# Side-chain changes in a nanobody against CheD

The target was the probable chemoreceptor glutamine deamidase CheD from Aquitalea.

Target sequence: MPNIADKEIFLHPGEWAFEAGHVRISTLLGSCVAIVLWHPQLQLGGMCHYLLARRNGPSDTLSGRYGEEAMLLLLRAVLGCGRPLHEFQCHLLGGASVLAHPDGDHQHDVAGHNIEQARQMARQLGLQVQSESLGGCCPRLVVLDVQTGEVQVRLSQESELPALTTKRKKA

Starting nanobody, numbered sequentially along the chain: EVQLVESGGGLVQAGESLRLSCAASGSTGVILRMGWYRQPPGKQREGVAAIMIGGATQYAESVKGRFAISKANAKNTVYLQMNSLRPEDTAVYYCKVSTQVGNYWGQGTQVTVSS

Predicted starting complex, target first:
């Protein structure tokens, strides 16, 4: 058997991946939410990173930027492996918010809608939610080790976030 | 191969109701999403309603409160109950089914609402 080299995938908003083997999938979450589905016996799984809970009305294509559609895209891969959904472990992560501006900024509504969408989908699909790291005011760096199923979550500190200045922070 | 057959269209007066149905047949596999789209005369096709594998529904703003989507999983059939029809609902209505392997469209059924 050929030795598969380590593979690292960083998900930008709207992206998703489903993998097996020596792969790490990571993402950075502000108000966005990531959903992880991982199969402990097959040691495979994936993650999606969505920005908004849903869009107005149905579209004839699926976009991973919307929670409902991101879940459908991830489920396509999950169900394609031939195992029932209840065998997968689920993790829900993200949805950080900041204080609303006095002029009616809806930033809090976005994070809250994303969190509720993730929880609603997990309930509706009967997912085995192993852990949640949702809400709060701090962005998260999330890493799924696909081989082991370990999900590492670091609540970001100033040194791990892009600065408002030109100085870059450690990822 | 997946085939979709729509039915239930027709000519009705404003304020009346119609129920559309769409039966999926063939090698469907797992159906992830079923929905209805419409193409009004001289306009682009637009989404009307969709229902997801988990049961969640989605509606275009123009039909919320008047239209209801539902499904019968045992029959691989999706329904669109259209109440309080208006002349602007006049269109060819298309069924769409998304499975784990592809997207499939029905042939369309005409709905005409007279004032």
């Amino acid at each position: 058997m050929p030795n598969i080299a380590d593979k690292e995938i960083f998900l930008h908003p709207g992206e998703w991946a489903f993998e097996a083997g020596h792969v790490r999938i990571s993402t950075l979450l502000g108000s966005c939410v990531a959903i992880v589905l991982w199969h402990p016996q097959l040691q495979l799984g994936g993650m999606c990173h969505y920005l908004l809970a849903r869009r107005n009305g149905p579209s004839d294509t699926l976009s991973g930027r919307y929670g409902e559609e991101a879940m459908l895209l991830l489920l396509r891969a999950v169900l394609g492996c031939g195992r029932p959904l209840h065998e997968f472990q689920c993790h829900l992560l993200g949805g950080a918010s900041v204080l609303a501006h006095p002029d009616g900024d809806h930033q809090h509504d976005v994070a809250g809608h994303n969190i509720e969408q993730a929880r609603q989908m997990a309930r509706q699909l009967g997912l085995q939610v192993q852990s949640e790291s949702l809400g709060g005011c701090c962005p998260r760096l999330v890493v799924l080790d696909v081989q082991t199923g370990e999900v590492q979550v670091r609540l970001s500190q100033e040194s791990e976030l892009p600065a408002l200045t030109t100085k870059r922070k450690k990822a | 191969e997946v085939q979709l057959v729509e039915s239930g269209g027709g000519l009705v007066q404003a304020g009346e109701s119609l129920r559309l149905s769409c039966a999926a047949s063939g090698s469907t596999g797992v159906i992830l999403r079923m929905g209805w789209y419409r193409q009004p005369p001289g306009k682009q096709r637009e989404g009307v309603a969709a229902i997801m594998i988990g049961g969640a529904t989605q509606y275009a703003e123009s039909v919320k409160g008047r239209f209801a989507i539902s499904k019968a999983n045992a029959k691989n059939t999706v329904y669109l109950q259209m109440n309080s029809l208006r002349p602007e609902d006049t269109a060819v209505y298309y069924c769409k089914v998304s499975t784990q392997v592809g997207n499939y469209w029905g042939q369309g059924t005409q709905v005409t609402v007279s004032s």

All structures and shifts in binding were computed, and none was checked by experiment.

## p.Leu32Trp

Binder Leu32, in CDR1, lay against target Arg76. Judged against the starting design, the tryptophan variant's predicted hold was far looser. It could not be placed reliably, so no contacts explained the loss, although the bulky indole may have fitted poorly.

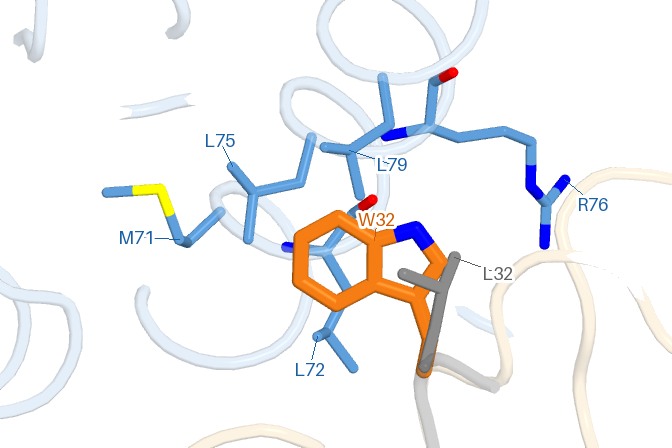
p.Leu32Trp overlaid on the earlier pose near target Leu72, Leu75 and Arg76, with the old side chain gray, the new one orange and target residues blue. Dashes in these pictures mark polar contacts in a single prediction; the discussion ignores those that don't recur across predictions.

## p.Arg33Ser + p.Tyr59Phe

CDR1 Arg33 hydrogen-bonded to the target's Ser59 backbone and rested on its Leu72, while CDR2 Tyr59 grazed target Gly57 and Pro58. The double variant showed greatly reduced predicted binding. No dependable pose emerged. Serine probably lacked arginine's reach, but the two effects could not be separated.

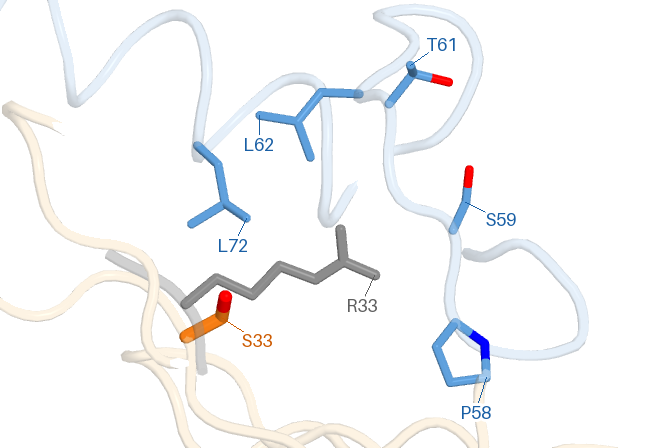
p.Arg33Ser beside target Ser59, Leu62 and Leu72.

## p.Leu32Ile

Binder Leu32, in contact with target Arg76, was replaced by its isomer. Taken on its own, the change appeared to disfavor modelled binding strongly. The complex was too uncertain to interpret, though branching closer to the backbone may have been unsuitable here.

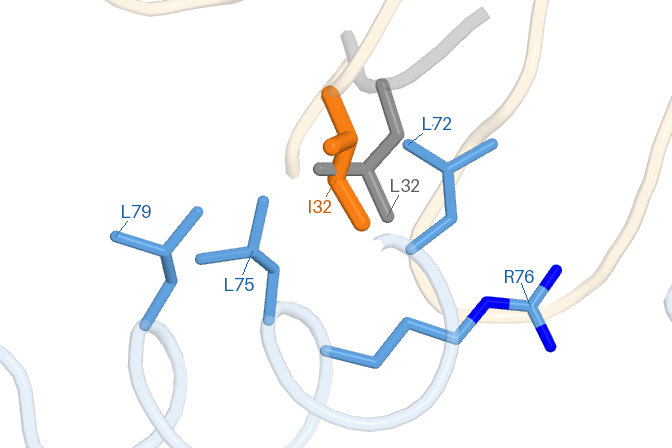
p.Leu32Ile beside target Leu72, Leu75, Arg76 and Leu79.

## p.Gly54Leu

CDR2 Gly54 made only faint contact with the target's helical Gln124 and Leu125. Compared with the starting design, the leucine variant was predicted to hold far more loosely. It had no reliable pose, and leucine may have been too large for the space.

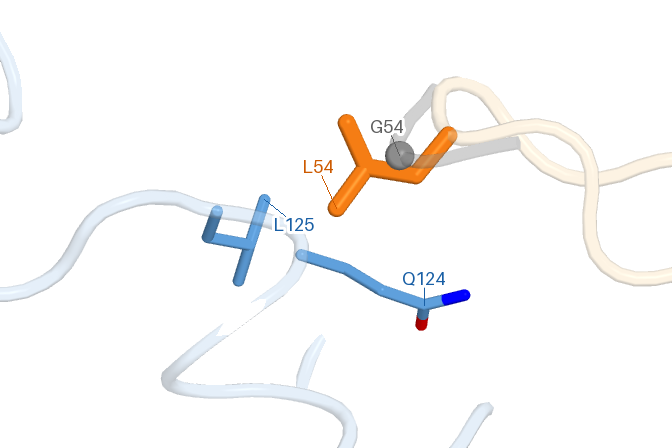
p.Gly54Leu beside target Gln124 and Leu125.

## p.Gly54Thr

The same binder glycine, at the edge of target Gln124 and Leu125, became threonine. This variant showed greatly improved predicted binding and became the best design so far. Thr54 packed against target Leu125, suggesting that a short side chain with a methyl group filled a gap without crowding it.

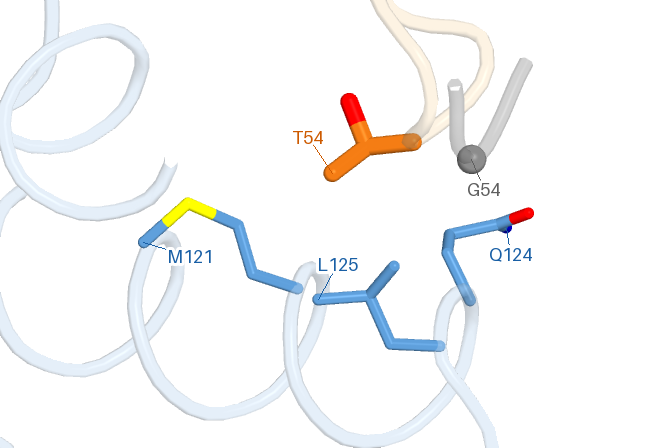
p.Gly54Thr beside target Met121, Gln124 and Leu125.

## p.Gln100Asp

CDR3 Gln100 brushed target Arg76, Leu79 and Gly80. Added alone to the Thr54 design, aspartate appeared to disfavor computed binding and was dropped. It kept only a marginal contact with Arg76, although binder Gln58 gained a hydrogen bond to target Glu68. A shorter, charged group probably suited the nonpolar surface around Leu79 poorly.

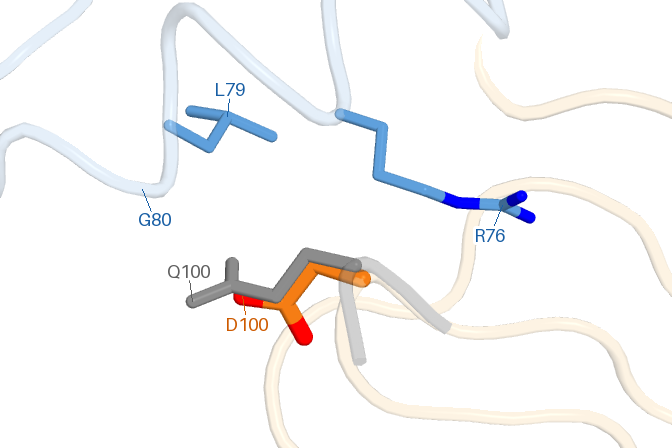
p.Gln100Asp beside target Arg76, Leu79 and Gly80.

## p.Thr54Leu + p.Ser98Asn

Binder Thr54 rested on target Leu125, and CDR3 Ser98 just reached target Arg76. Against the best design so far, this variant's predicted hold was far looser. No credible complex emerged. The loss echoed the earlier leucine at position 54, although Asn98 may also have contributed.

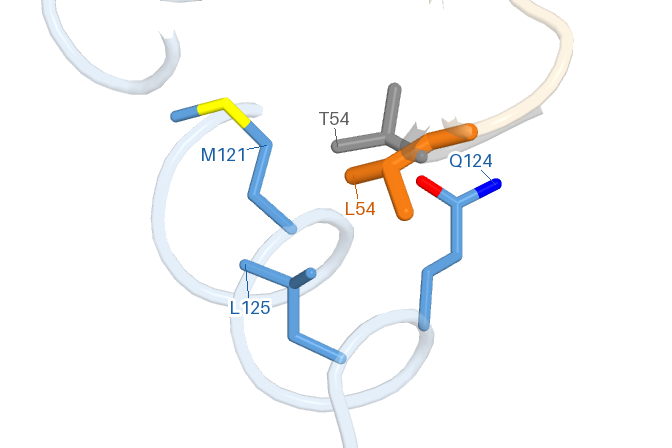
p.Thr54Leu beside target Met121, Gln124 and Leu125.

## p.Arg33Asp + p.Lys96Ile

Binder Arg33 and CDR3 Lys96 hydrogen-bonded to the target's loop backbone at Ser59 and Asp60, respectively. The variant replacing both showed sharply reduced predicted binding. Its placement was uncertain. Neither new side chain could donate those bonds, and losing positive charge near Asp60 plausibly added to the cost.

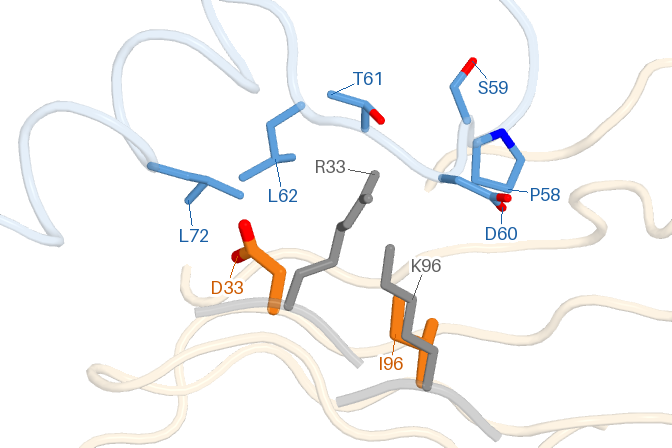
p.Arg33Asp + p.Lys96Ile overlaid on the earlier pose near target Ser59, Asp60 and Leu72.

## p.Gln100Tyr + p.Asn103Ile

In CDR3, Gln100 skimmed target Arg76, Leu79 and Gly80, and Asn103 lightly touched Arg76. Taken together, the changes appeared to disfavor modelled binding. Tyr100 packed against all three target residues, but Ile103 made no lasting contact, and binder Ala50 lost target Pro58. The added packing may not have repaid these losses, and neither change could be blamed alone.

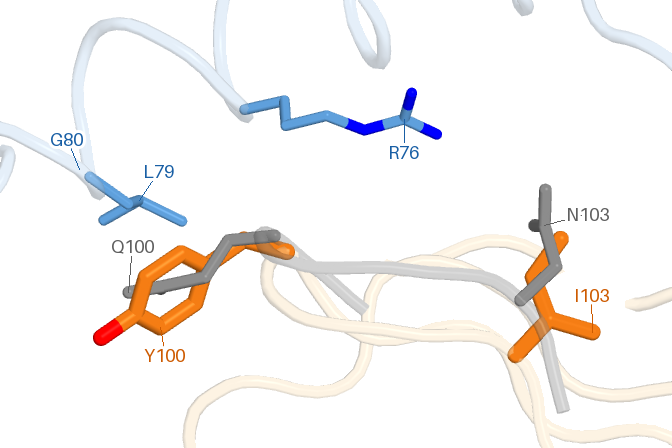
p.Gln100Tyr + p.Asn103Ile beside target Arg76, Leu79 and Gly80.

## p.Ser98Asp

Binder Ser98 made a glancing contact with target Arg76. Judged against the best design so far, the aspartate variant's predicted hold was firmer, and the change was carried forward. Asp98 still only grazed Arg76, but binder Asn103 gained a hydrogen bond to it. The negative charge may have attracted the arginine and helped position it.

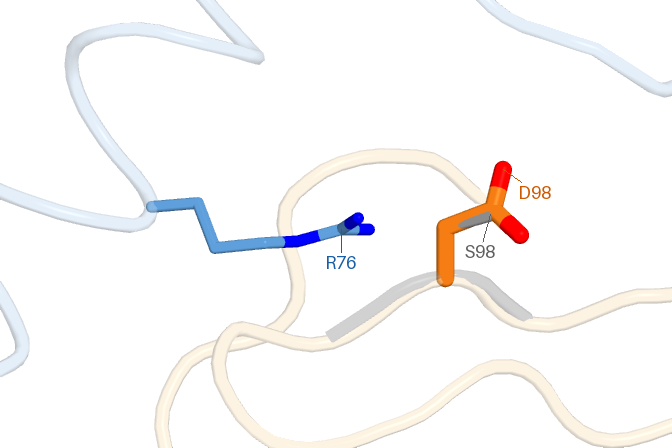
p.Ser98Asp beside target Arg76.

## p.Asn103Asp

Binder Asn103 now hydrogen-bonded to target Arg76. The aspartate variant showed essentially unchanged predicted binding and was not adopted. Asp103 formed a salt bridge with Arg76, and binder Arg45 formed another with target Asp60. The cost of stripping water from these charges may have offset their attraction.

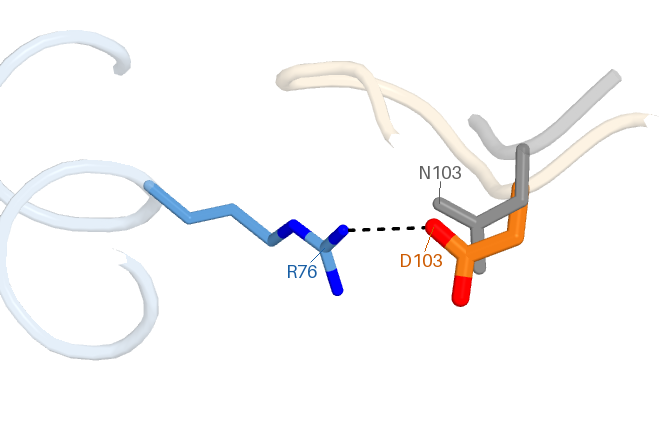
p.Asn103Asp beside target Arg76.

## p.Gln58Asp

CDR2 Gln58 lay on target Pro58 and hydrogen-bonded to target Glu69. On its own, aspartate appeared roughly neutral for computed binding, and glutamine was retained. Asp58 bonded to the target's Gly57 backbone and packed against Gly57 and Pro58, while binder Thr54 reached target Gln124. Binder Ala50, Met52 and Tyr59 lost contacts, so the gains and losses probably balanced.

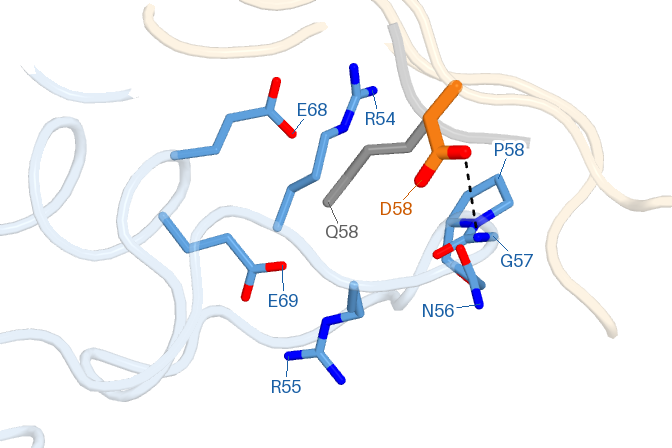
p.Gln58Asp beside target Gly57, Pro58 and Glu69.

## p.Leu32Trp with Thr54 and Asp98

Binder Leu32, still against target Arg76, again became tryptophan. Relative to the best design so far, the predicted hold was far looser. Trp32 bonded to the target's Glu68 backbone and contacted Glu68, Met71, Leu72, Leu75, Met121 and Leu125. Binder Arg33 gained a salt bridge with target Glu69 but left Leu62 and Leu72, and binder Val30 left target Leu79. Despite its extensive contacts, the ring apparently displaced a more favorable arrangement.

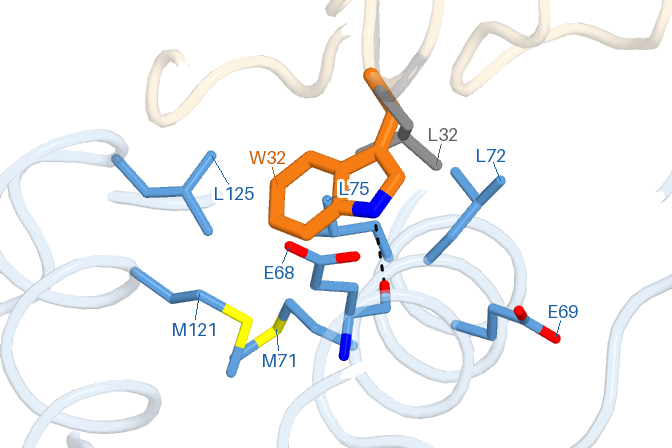
p.Leu32Trp near target Glu68, Leu72 and Met121, with the earlier binder overlaid on the new pose.

## p.Arg33Asp

Binder Arg33 bonded to the target's Ser59 backbone and lay across its Leu62 and Leu72. The aspartate variant showed greatly reduced predicted binding. Asp33 kept only Leu72, binder Tyr59 and Thr99 lost backbone hydrogen bonds, and binder Gln58 switched partners. Arginine's length and hydrogen-bond donors probably let it span the target's loop and helix, which a short acid could not do.

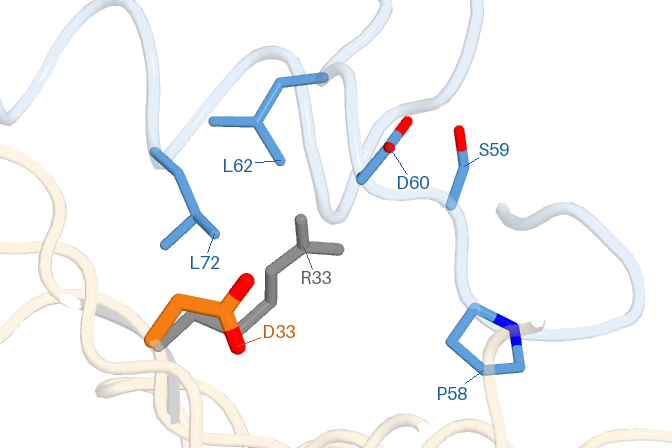
p.Arg33Asp beside target Ser59, Leu62 and Leu72.

## p.Met52Tyr + p.Asn103Asp

CDR2 Met52 rested on target Glu68 and Leu72, and binder Asn103 hydrogen-bonded to target Arg76. Together, the changes appeared to favor modelled binding, and both were kept. Tyr52 covered the same residues as methionine, and Asp103 formed a salt bridge with Arg76. Binder Leu32, Ile53 and Thr54 gained packing against target Leu75, Leu125 and Gln124, respectively, while binder Arg33, Gln58 and Tyr59 gave up some contacts. Because Asp103 alone had been neutral, the gain probably came from Tyr52 or its pairing with Asp103, perhaps because the rigid ring seated the binder more snugly on the helices.

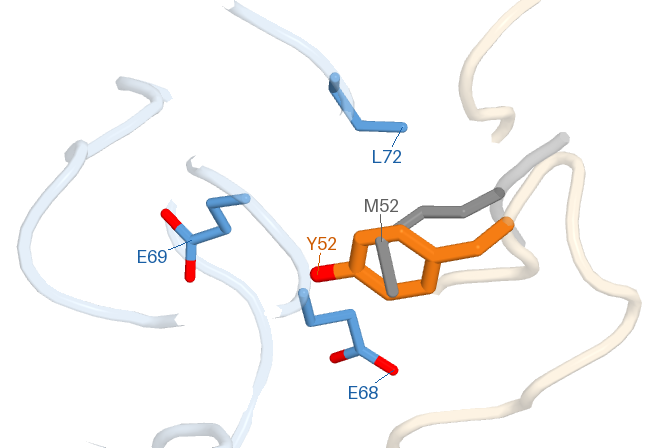
p.Met52Tyr beside target Glu68, Glu69 and Leu72.

## p.Lys96Phe

Binder Lys96 lay against target Asp60 and hydrogen-bonded to its backbone. Judged against the best design so far, the phenylalanine variant's predicted hold was looser, so lysine stayed. Phe96 made no persistent contact, binder Trp105 also lost Asp60, and binder Thr54 traded target Gln124 for Glu68. A ring with neither a charge nor a donor probably could not secure this acidic stretch of loop.

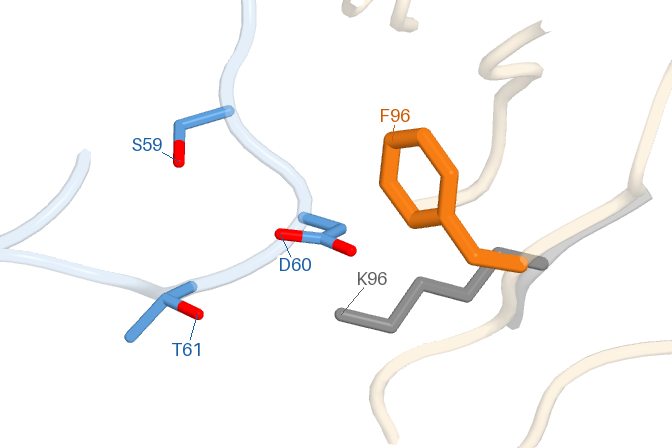
p.Lys96Phe beside target Ser59, Asp60 and Thr61.

## Final design and what the predictions favored

The best design overall carried p.Met52Tyr + p.Gly54Thr + p.Ser98Asp + p.Asn103Asp. It had a confidently modelled interface and was predicted to bind far better than the starting nanobody.

Final sequence: EVQLVESGGGLVQAGESLRLSCAASGSTGVILRMGWYRQPPGKQREGVAAIYITGATQYAESVKGRFAISKANAKNTVYLQMNSLRPEDTAVYYCKVDTQVGDYWGQGTQVTVSS

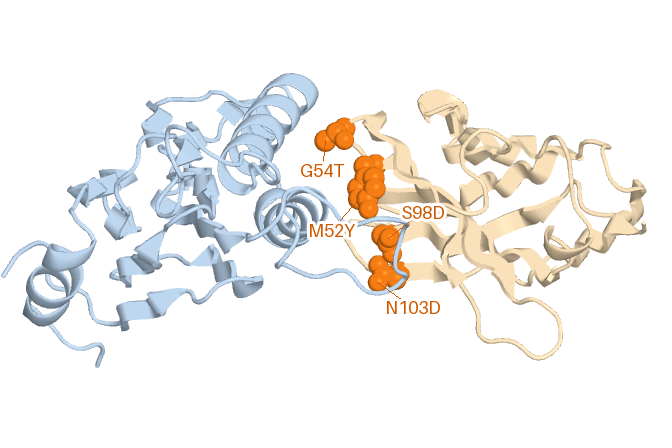
The final complex, with the target pale blue, the binder pale orange and the changed side chains as orange spheres.

Along the target loop from Arg54 to Asp60, the predictions favored hydrogen-bond donors that reached the backbone. Binder Arg33, Tyr37, Gln58 and Lys96 supplied them, supported by packing from Ala50 and Trp105. The long, basic side chains at 33 and 96 appeared important, whereas position 58 tolerated aspartate.

On the target's helices, the predictions favored closely sized packing groups: binder Leu32 and Tyr52 around target Leu72, and a compact Thr54, alongside Ile53, at target Leu125. Binder Val30 and Gln100 covered target Leu79. Near target Arg76, aspartate was favored at binder position 98, while the salt bridge from 103 brought no clear gain alone.

The predictions argued against tryptophan or isoleucine at binder position 32, leucine at 54, aspartate at 33 or 100, and phenylalanine at 96. Added contacts were an unreliable guide to predicted binding, especially when they displaced existing ones.